# Fitting a small binder to tubulin-specific chaperone A

Picture a tyrosine near the start of a long helix, its broad ring set among glutamates and lysines. Follow that helix and you pass an alanine, a valine and then an aspartate. This is part of the surface of our target, tubulin-specific chaperone A.

Here is the target's sequence: MPPPTPLKIKTSSVARLIKDELTYHKEIVAQKAVVERMEAENAEFYELKAQKKVLADTEQMIPELHLRLEQAVEALEMELEVIDEDSEEKQAAITAVEEAKKVYEGKATSVGNSLFTDVS

And here is our starting design, a minibinder of 91 residues: GEKRVYIFSTLIEYPDPDNPDDPDDLMQRRVTVMLTFQDGLLIVTVKGPKARKIEITLSEDEGYFGFESPEALFERIFKDKLKEEVIRLAQ

Predicted starting complex, target first:
């Protein structure tokens, strides 16, 4: 099997980072619910403190993922600049850039099968 | 007995399950480790992503009770007992 092209590698990297950020957002929602339940049930002090730290550490990953995503998008955009011919790989890369920018610029769509939601 | 609790956070890296053969494609996850000393026991609680956890109990015999700092103890326990289990927890 031939090695993947630089364009394909960089497109995959962007797609992975988008998936990672969506996963972290879902986990933050779930962890907030766990903390709220523990507070309502008067959970033991150190168990609550540990769970709050898990939440805080998870939230801290969002800025780190944004930075990695920005860097990956810049690398992919540079790769796109040197490609003149249309291809399925080129279109996939363009789509990945557009979706990534919605993520780290705080924009989302609410069109059902979107990777992101439009928060209103 | 008197209860002493130390809470640590560490970053683990492991191969991406979707691309396990690429050494440059690593997942990163944070896990929280709580060390609880009570009644001659050390209870190690690891909380990972997705609200998963593992818990092990170590007795005084196992040499973890005479440490000079909680940080040094955490590093030794992590290397000795936790690393592979924590990676499984994150996946």
């Amino acid at each position: 099997m031939p090695p993947p092209t630089p364009l394909k590698i960089k497109t995959s990297s962007v797609a992975r980072l988008i998936k990672d950020e969506l996963t972290y957002h879902k986990e933050i929602v779930a962890q907030k619910a766990v903390v709220e339940r523990m507070e309502a049930e008067n959970a033991e002090f150190y168990e609550l403190k540990a769970q709050k730290k898990v939440l805080a550490d998870t939230e801290q990953m969002i800025p780190e993922l944004h930075l990695r995503l920005e860097q990956a998008v810049e690398a992919l955009e540079m790769e796109l600049e040197v490609i003149d011919e249309d291809s399925e790989e080129k279109q996939a890369a363009i789509t990945a850039v557009e979706e990534a920018k919605k993520v780290y610029e705080g924009k989302a769509t609410s069109v059902g099968n979107s990777l992101f939601t439009d928060v209103s | 007995g008197e209860k002493r609790v130390y809470i640590f956070s560490t970053l683990i890296e492991y191969p991406d399950p979707d691309n396990p053969d690429d050494p440059d494609d690593l997942m990163q996850r944070r896990v929280t480790v709580m060390l609880t000393f009570q009644d001659g026991l050390l209870i190690v609680t690891v909380k990972g992503p997705k609200a998963r956890k593992i818990e092990i109990t170590l007795s005084e015999d196992e040499g973890y009770f005479g440490f000079e700092s909680p940080e040094a103890l955490f590093e030794r326990i992590f290397k000795d007992k936790l690393k592979e289990e924590v990676i499984r927890l994150a996946q």

Every structure and every effect on binding here is computed, not measured. Each step makes one or more swaps in the binder and is compared with the working design, meaning the best one so far. At the outset that is the starting design, which the model cannot place on the target with confidence.

## Step 1: I7Q

Carrying I7Q, the binder is predicted to attach to the target less firmly. The swap replaces a branched, greasy side chain on the binder's first strand with a polar amide. Isoleucine generally suits a strand better than glutamine does, but neither version has a trustworthy placement, so we cannot point to a lost contact. We keep the starting design.

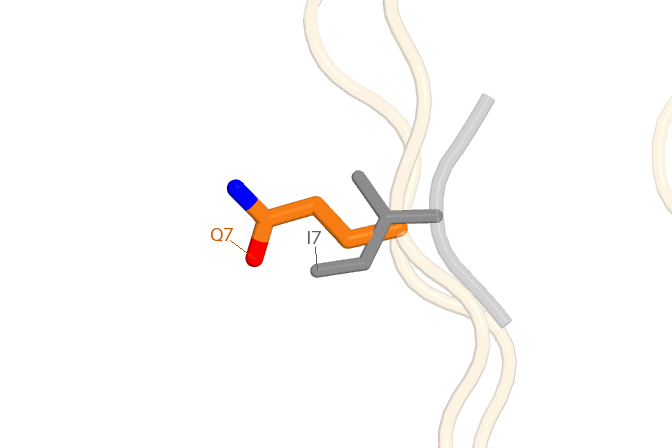
I7Q, with the old binder laid onto the new pose, the old side chain gray and the new one orange; target residues, blue in these close-ups, are too distant here to be drawn. Throughout, dashed lines are the polar contacts of just the one model drawn; the text goes by what most predictions agree on, which may be fewer bonds.

## Step 2: T32E

From what the model says, T32E likely diminishes binding. On the binder's second strand, a compact threonine gives way to a longer, negatively charged glutamate. Either length or charge could be the trouble, and with the docking still uncertain we cannot say which. Threonine stays.

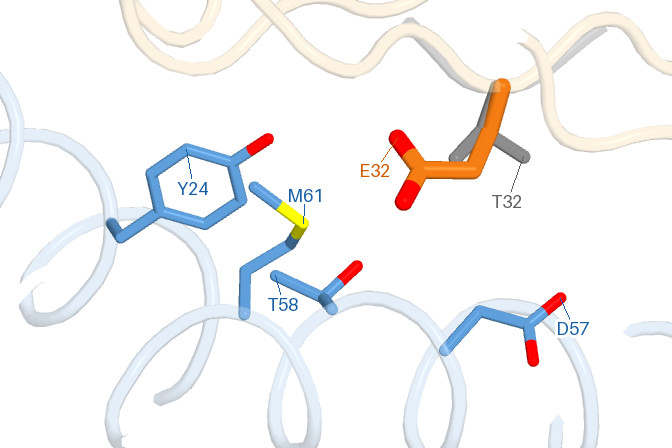
T32E, with the old binder laid onto the new pose, beside target Y24, D57, T58 and M61.

## Step 3: I7Q/Q28W

The I7Q/Q28W change seems to hurt predicted binding. The glutamine from step 1 now comes with a large aromatic ring on the binder's second strand. Tryptophan offers plenty of surface to bury, yet the pair finds no convincing fit, and we take neither swap forward.

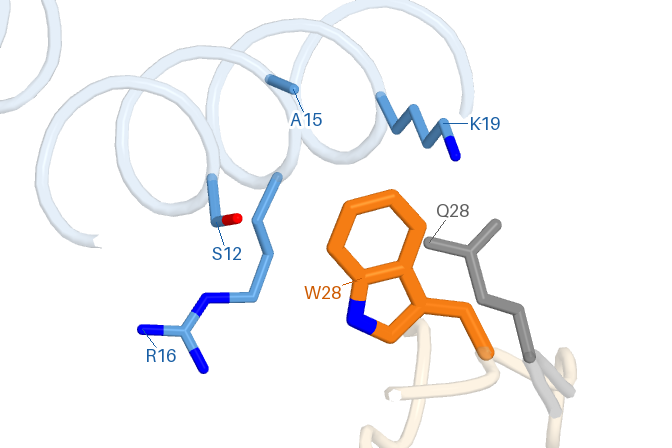
Q28W, with the old binder overlaid on the new pose, near target S12, A15, R16 and K19.

## Step 4: V5W

The V5W variant probably binds less strongly, according to the computation. A small valine on the binder's first strand becomes the bulkiest side chain available. There are no dependable contacts to explain the loss, and valine remains.

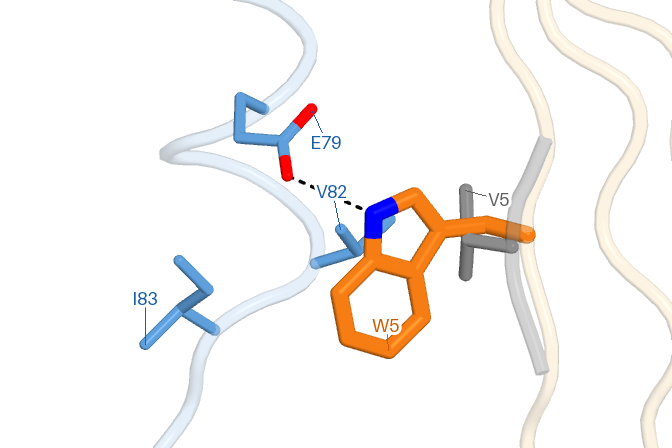
V5W, with the old binder overlaid on the new pose, near target E79, V82 and I83.

## Step 5: T32K

As for T32K, the binder ends up binding worse in the model. Binder position 32 has now received a long side chain of each charge, and both fall behind threonine. That suggests the sign of the charge is not the whole problem, although the pose is too uncertain to confirm it. We set lysine aside.

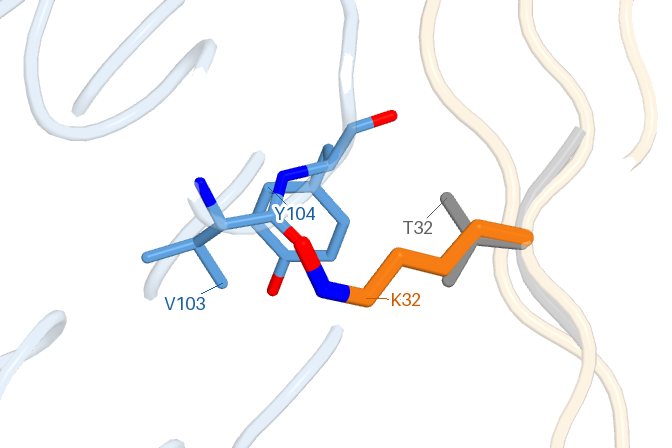
T32K, with the old binder laid onto the new pose, beside target V103 and Y104.

## Step 6: K3E/R29V

Carrying K3E/R29V, the binder is expected to hold the target less firmly. One swap reverses a charge in the binder's opening loop, and the other removes a positive charge from its second strand. The binder becomes more negative, but we have no reliable complex and cannot divide the blame. Both swaps are dropped.

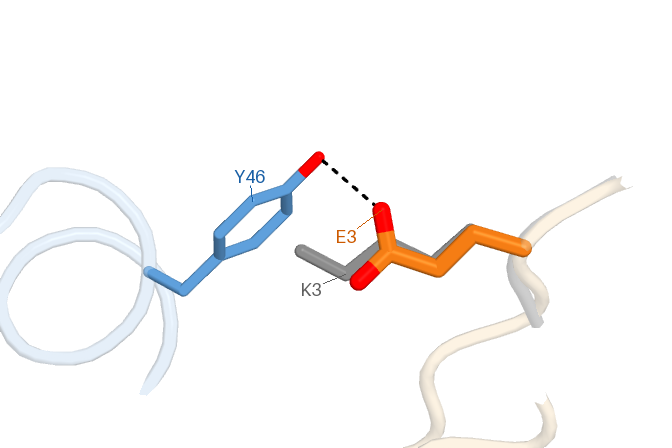
K3E, with the old binder superimposed on the new pose, next to target Y46.

## Step 7: K3R/S9D

From what the model says, K3R/S9D likely weakens binding. Arginine preserves the positive charge at binder position 3, while aspartate puts an acid in place of a small hydroxyl on the first strand. The latter is the bigger chemical change, but the uncertain docking offers no explanation. The working design is unchanged.

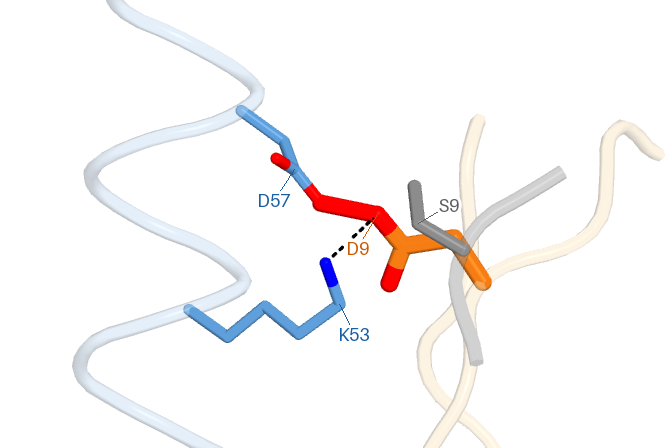
S9D, shown with target K53 and D57.

## Step 8: R29G

The R29G change seems to hurt modelled binding. Glycine removes the whole side chain and makes the backbone more flexible, which often destabilizes a strand. That may matter here, as may the lost charge, but again there is no settled pose to inspect. The binder keeps R29.

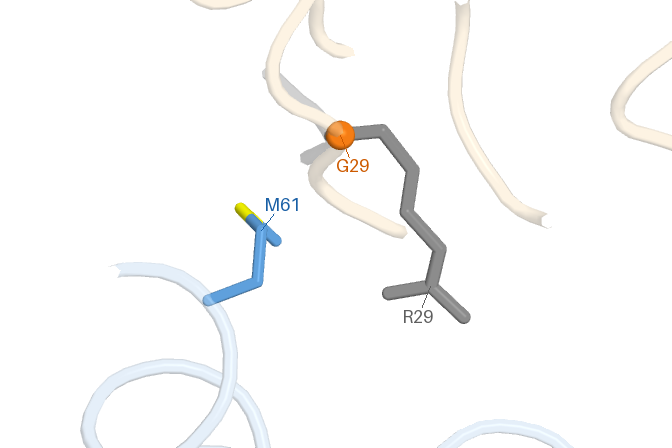
R29G, with the old binder superimposed on the new pose, next to target M61.

## Step 9: S9P/K50G

The S9P/K50G variant probably binds less strongly, the prediction says. Proline takes away a backbone hydrogen-bond donor in the binder's first strand, and glycine strips a lysine from one of its loops. Either could be costly, and the placement is too doubtful to tell. We still hold the starting design.

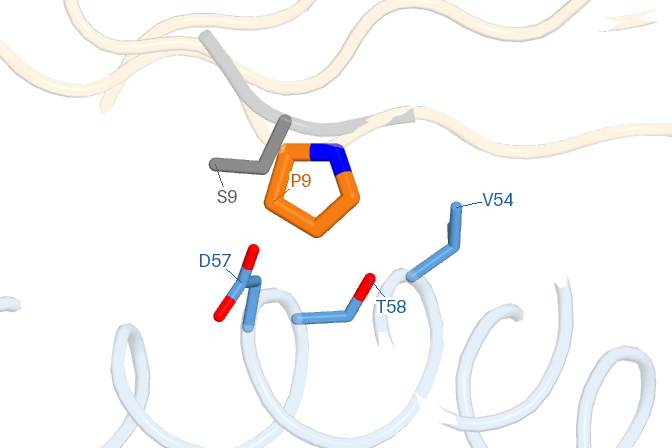
S9P, with the old binder laid onto the new pose, near target V54, D57 and T58.

## Step 10: K47Y

As for K47Y, the binder ends up binding far better in the model, and for the first time it has a well-defined position on the target. The new tyrosine, on the binder's third strand, rests against target A50 and V54.

Those small, nonpolar side chains lie one helical turn apart. A flat ring plausibly covers them better than a flexible, charged lysine can, especially with target lysines nearby. This swap comes alone, so it earns the credit, and it enters the working design.

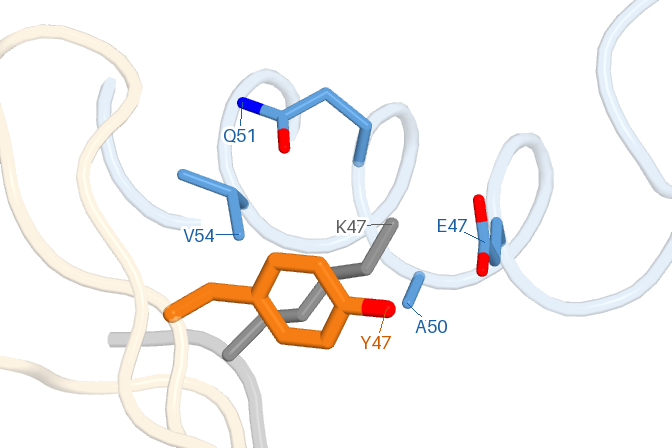
K47Y, shown with target E47, A50, Q51 and V54.

## Step 11: S9D

Carrying S9D, the binder is predicted to attach far less firmly. In the working design, binder S9 makes a hydrogen bond to target D57. Aspartate would set one negative charge against another, a likely reason why the variant no longer docks convincingly. We keep serine.

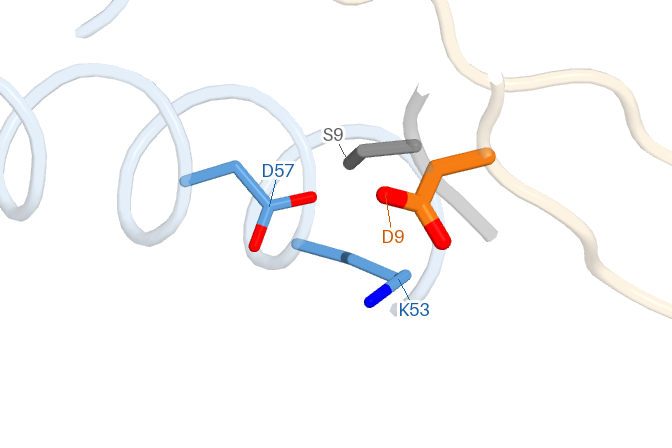
S9D, beside target K53 and D57.

## Step 12: T32S/M34R

From what the model says, T32S/M34R likely diminishes binding a great deal. Before these swaps on the second strand, binder T32 leans on target V54 and binder M34 lies against target Y46, the tyrosine we began with. Afterward, the model cannot place the binder reliably.

Serine lacks threonine's methyl group, and arginine puts a charge where a greasy chain was. Both could erode nonpolar packing, but we cannot separate their effects. Neither is retained.

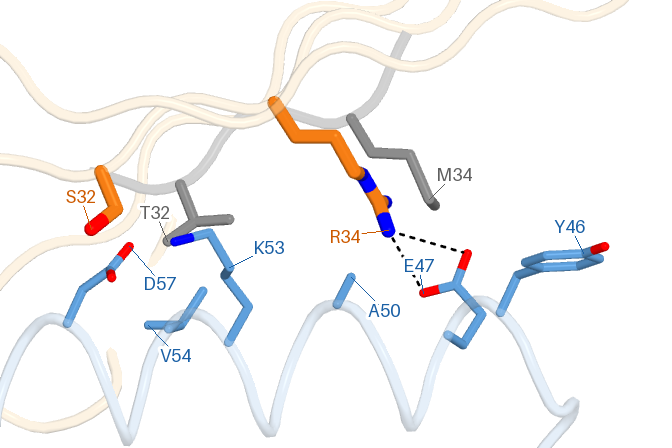
T32S/M34R, shown with target Y46, E47, A50, K53, V54 and D57.

## Step 13: Y47D

The Y47D change seems to hurt predicted binding badly. The binder gives up the ring that covers target A50 and V54, and the well-defined pose goes with it. Lysine and aspartate both do far worse than tyrosine here, so we can infer that this patch prefers a broad, uncharged surface to either charge. Tyrosine stays.

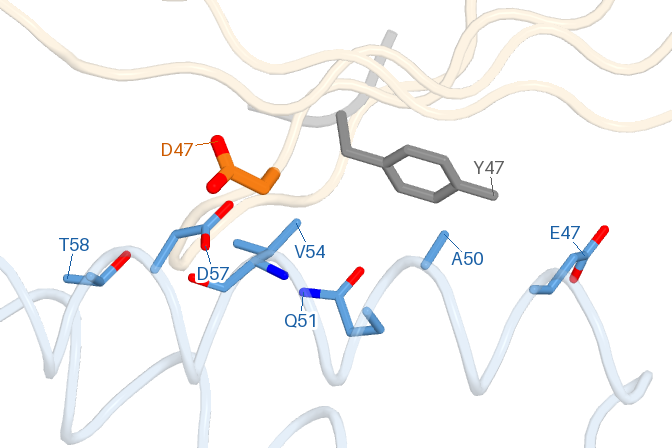
Y47D, with the variant laid onto the earlier design's pose, among target E47, A50, Q51, V54, D57 and T58.

## Step 14: D16N/V31L

The D16N/V31L variant probably binds more strongly, by the model's estimate. Neither of the old residues keeps steady contact with the target. Now binder N16, in a loop, grazes target R16, and binder L31, on the second strand, just reaches target D57. Elsewhere, binder S9 gains a hydrogen bond to target K53.

The direct contacts are so light that the benefit may come from a small adjustment in how the binder sits. We cannot assign it to either swap, and both join the working design.

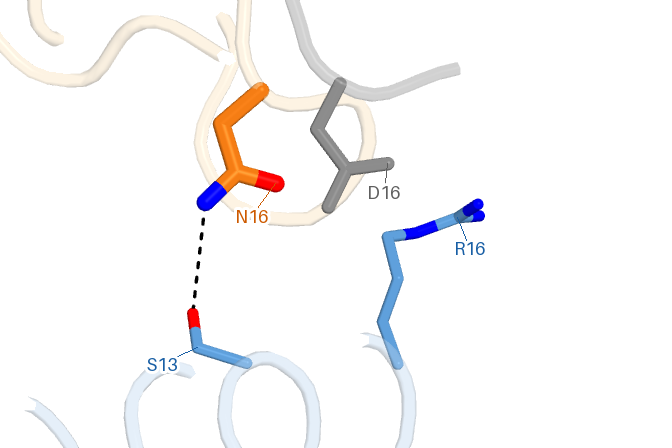
D16N, with the old binder overlaid on the new pose, near target S13 and R16.

## Step 15: F8L

As for F8L, the binder ends up with better predicted binding. At this position on its first strand, phenylalanine and leucine alike only brush target K53, so the local contact explains little.

The differences appear farther away. Binder R29 gains a salt bridge with target E27, and binder R30 settles against target Q60, while the backbone of binder K50 loses its hydrogen bond to target E27. Perhaps the smaller side chain lets the sheet sit differently. We carry F8L forward.

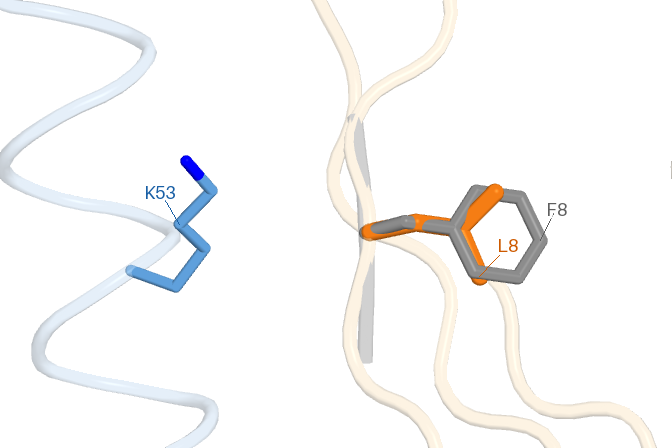
F8L, shown with target K53.

## Step 16: S9P/M27Q

Carrying S9P/M27Q, the binder is expected to attach far less firmly. Binder S9 hydrogen-bonds to target K53 and D57, and binder M27, on the second strand, lies against target R16. Neither replacement keeps a steady contact.

The losses spread: binder Q28 leaves target R68, binder R30 leaves target Q60, and target E27 trades its salt bridge with binder R29 for the earlier bond to the backbone of binder K50. Proline has no hydroxyl and may distort the strand, while glutamine is more polar than methionine, so either may contribute. We discard the pair.

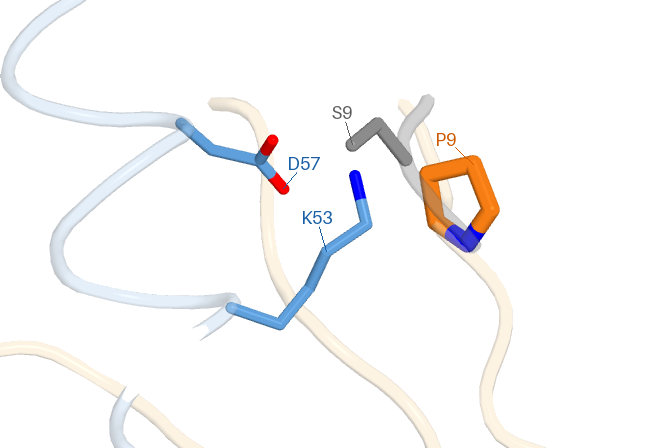
S9P, beside target K53 and D57.

## Step 17: T32W/M34L

From what the model says, T32W/M34L likely reduces binding sharply. Binder T32 fits against target K53 and V54, and it hydrogen-bonds to target D57 and the backbone of V54. Tryptophan still touches these residues and bonds to D57, but the backbone bond is gone. At binder position 34, light contact with target Y46 and A50 becomes closer packing against target E47 and A50.

Locally that sounds tolerable, but the whole binder shifts. Binder I7 comes off target A50, binder S9 loses its bonds to target K53 and D57, and the backbone of binder K50 again bonds to target E27. The bulky ring may be prying the first strand away, though leucine could share the blame. Neither swap is kept.

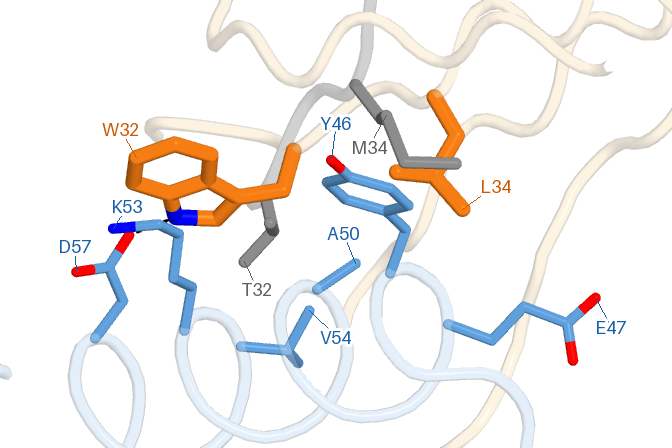
T32W/M34L, shown with target Y46, E47, A50, K53, V54 and D57.

## Step 18: L8F/A51N

The L8F/A51N change seems to help predicted binding. Phenylalanine returns to binder position 8 and, like leucine, only skims target K53. In a binder loop, A51 has no steady partner, whereas N51 lightly touches target Q51.

The clearer gains are in another loop, where binder N16 hydrogen-bonds to target S13, binder P17 rests on target R16, and binder D18 meets target S12. Binder Q28 loses its contact with target R68. Since leucine was preferred in step 15, the effect of position 8 may depend on its surroundings, or asparagine may outweigh a cost of going back. No variant settles this, and we keep both swaps.

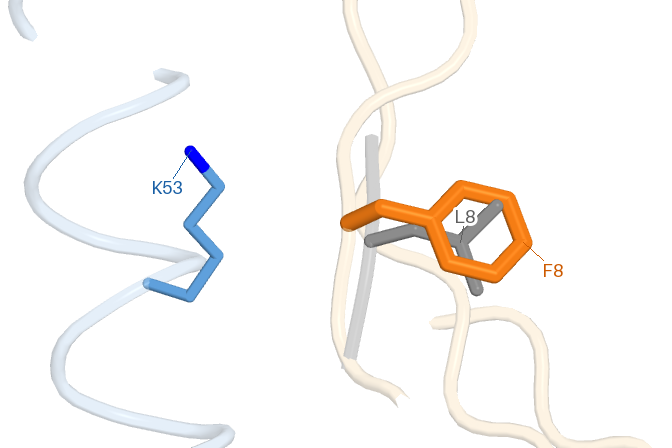
L8F, shown with target K53.

## What this target wants from a binder

The design from step 18 is the best overall and is predicted to bind far better than the start, from which it differs by D16N/V31L/K47Y/A51N.

Here is its sequence: GEKRVYIFSTLIEYPNPDNPDDPDDLMQRRLTVMLTFQDGLLIVTVYGPKNRKIEITLSEDEGYFGFESPEALFERIFKDKLKEEVIRLAQ

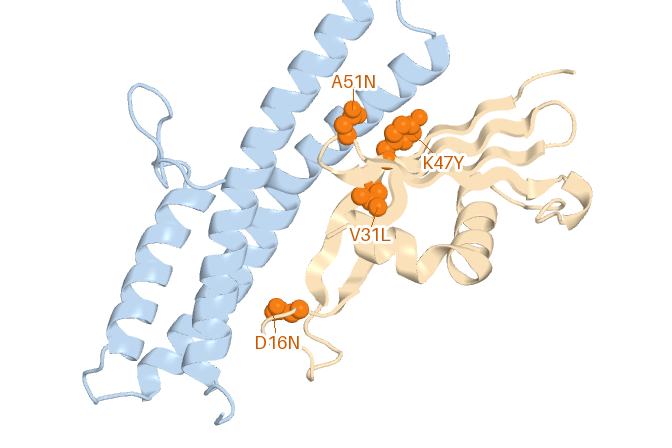
The whole final complex, with the target pale blue, the binder pale orange and the side chains that differ from the start as orange spheres.

Above all, the predictions favor covering the small nonpolar patch at target A50 and V54. In the final complex, which is modelled with confidence, binder Y47 does this while also hydrogen-bonding to target E47. Binder I7 extends the packing across target K49, A50 and K53, and binder K3 and V5 lie against target Y46.

Beside that patch, the predictions favor small side chains with a hydroxyl. Binder S9 bonds to target K53 and D57, and binder T32 bonds to target D57 and the backbone of V54. Farther out, opposite charges pair up: binder R29 with target E27, binder R30 with target E64, and binder D18 with target R16. Binder M27 and the loop from N16 to N19 add contact along the target helix that runs through I9, S12, S13 and R16. These outer contacts appear in the model, but their individual worth is largely untested.

The predictions argue against a charged residue at binder position 47 and an acid at position 9, facing target D57. Every variant with proline at binder position 9 or a replacement for T32 also falls behind, as do those that alter binder V5, I7 or R29, though that evidence comes from paired swaps or uncertain poses. What the predictions favor is an aromatic ring over the nonpolar patch, compact hydroxyls at the target's aspartate, and complementary charges around the edge.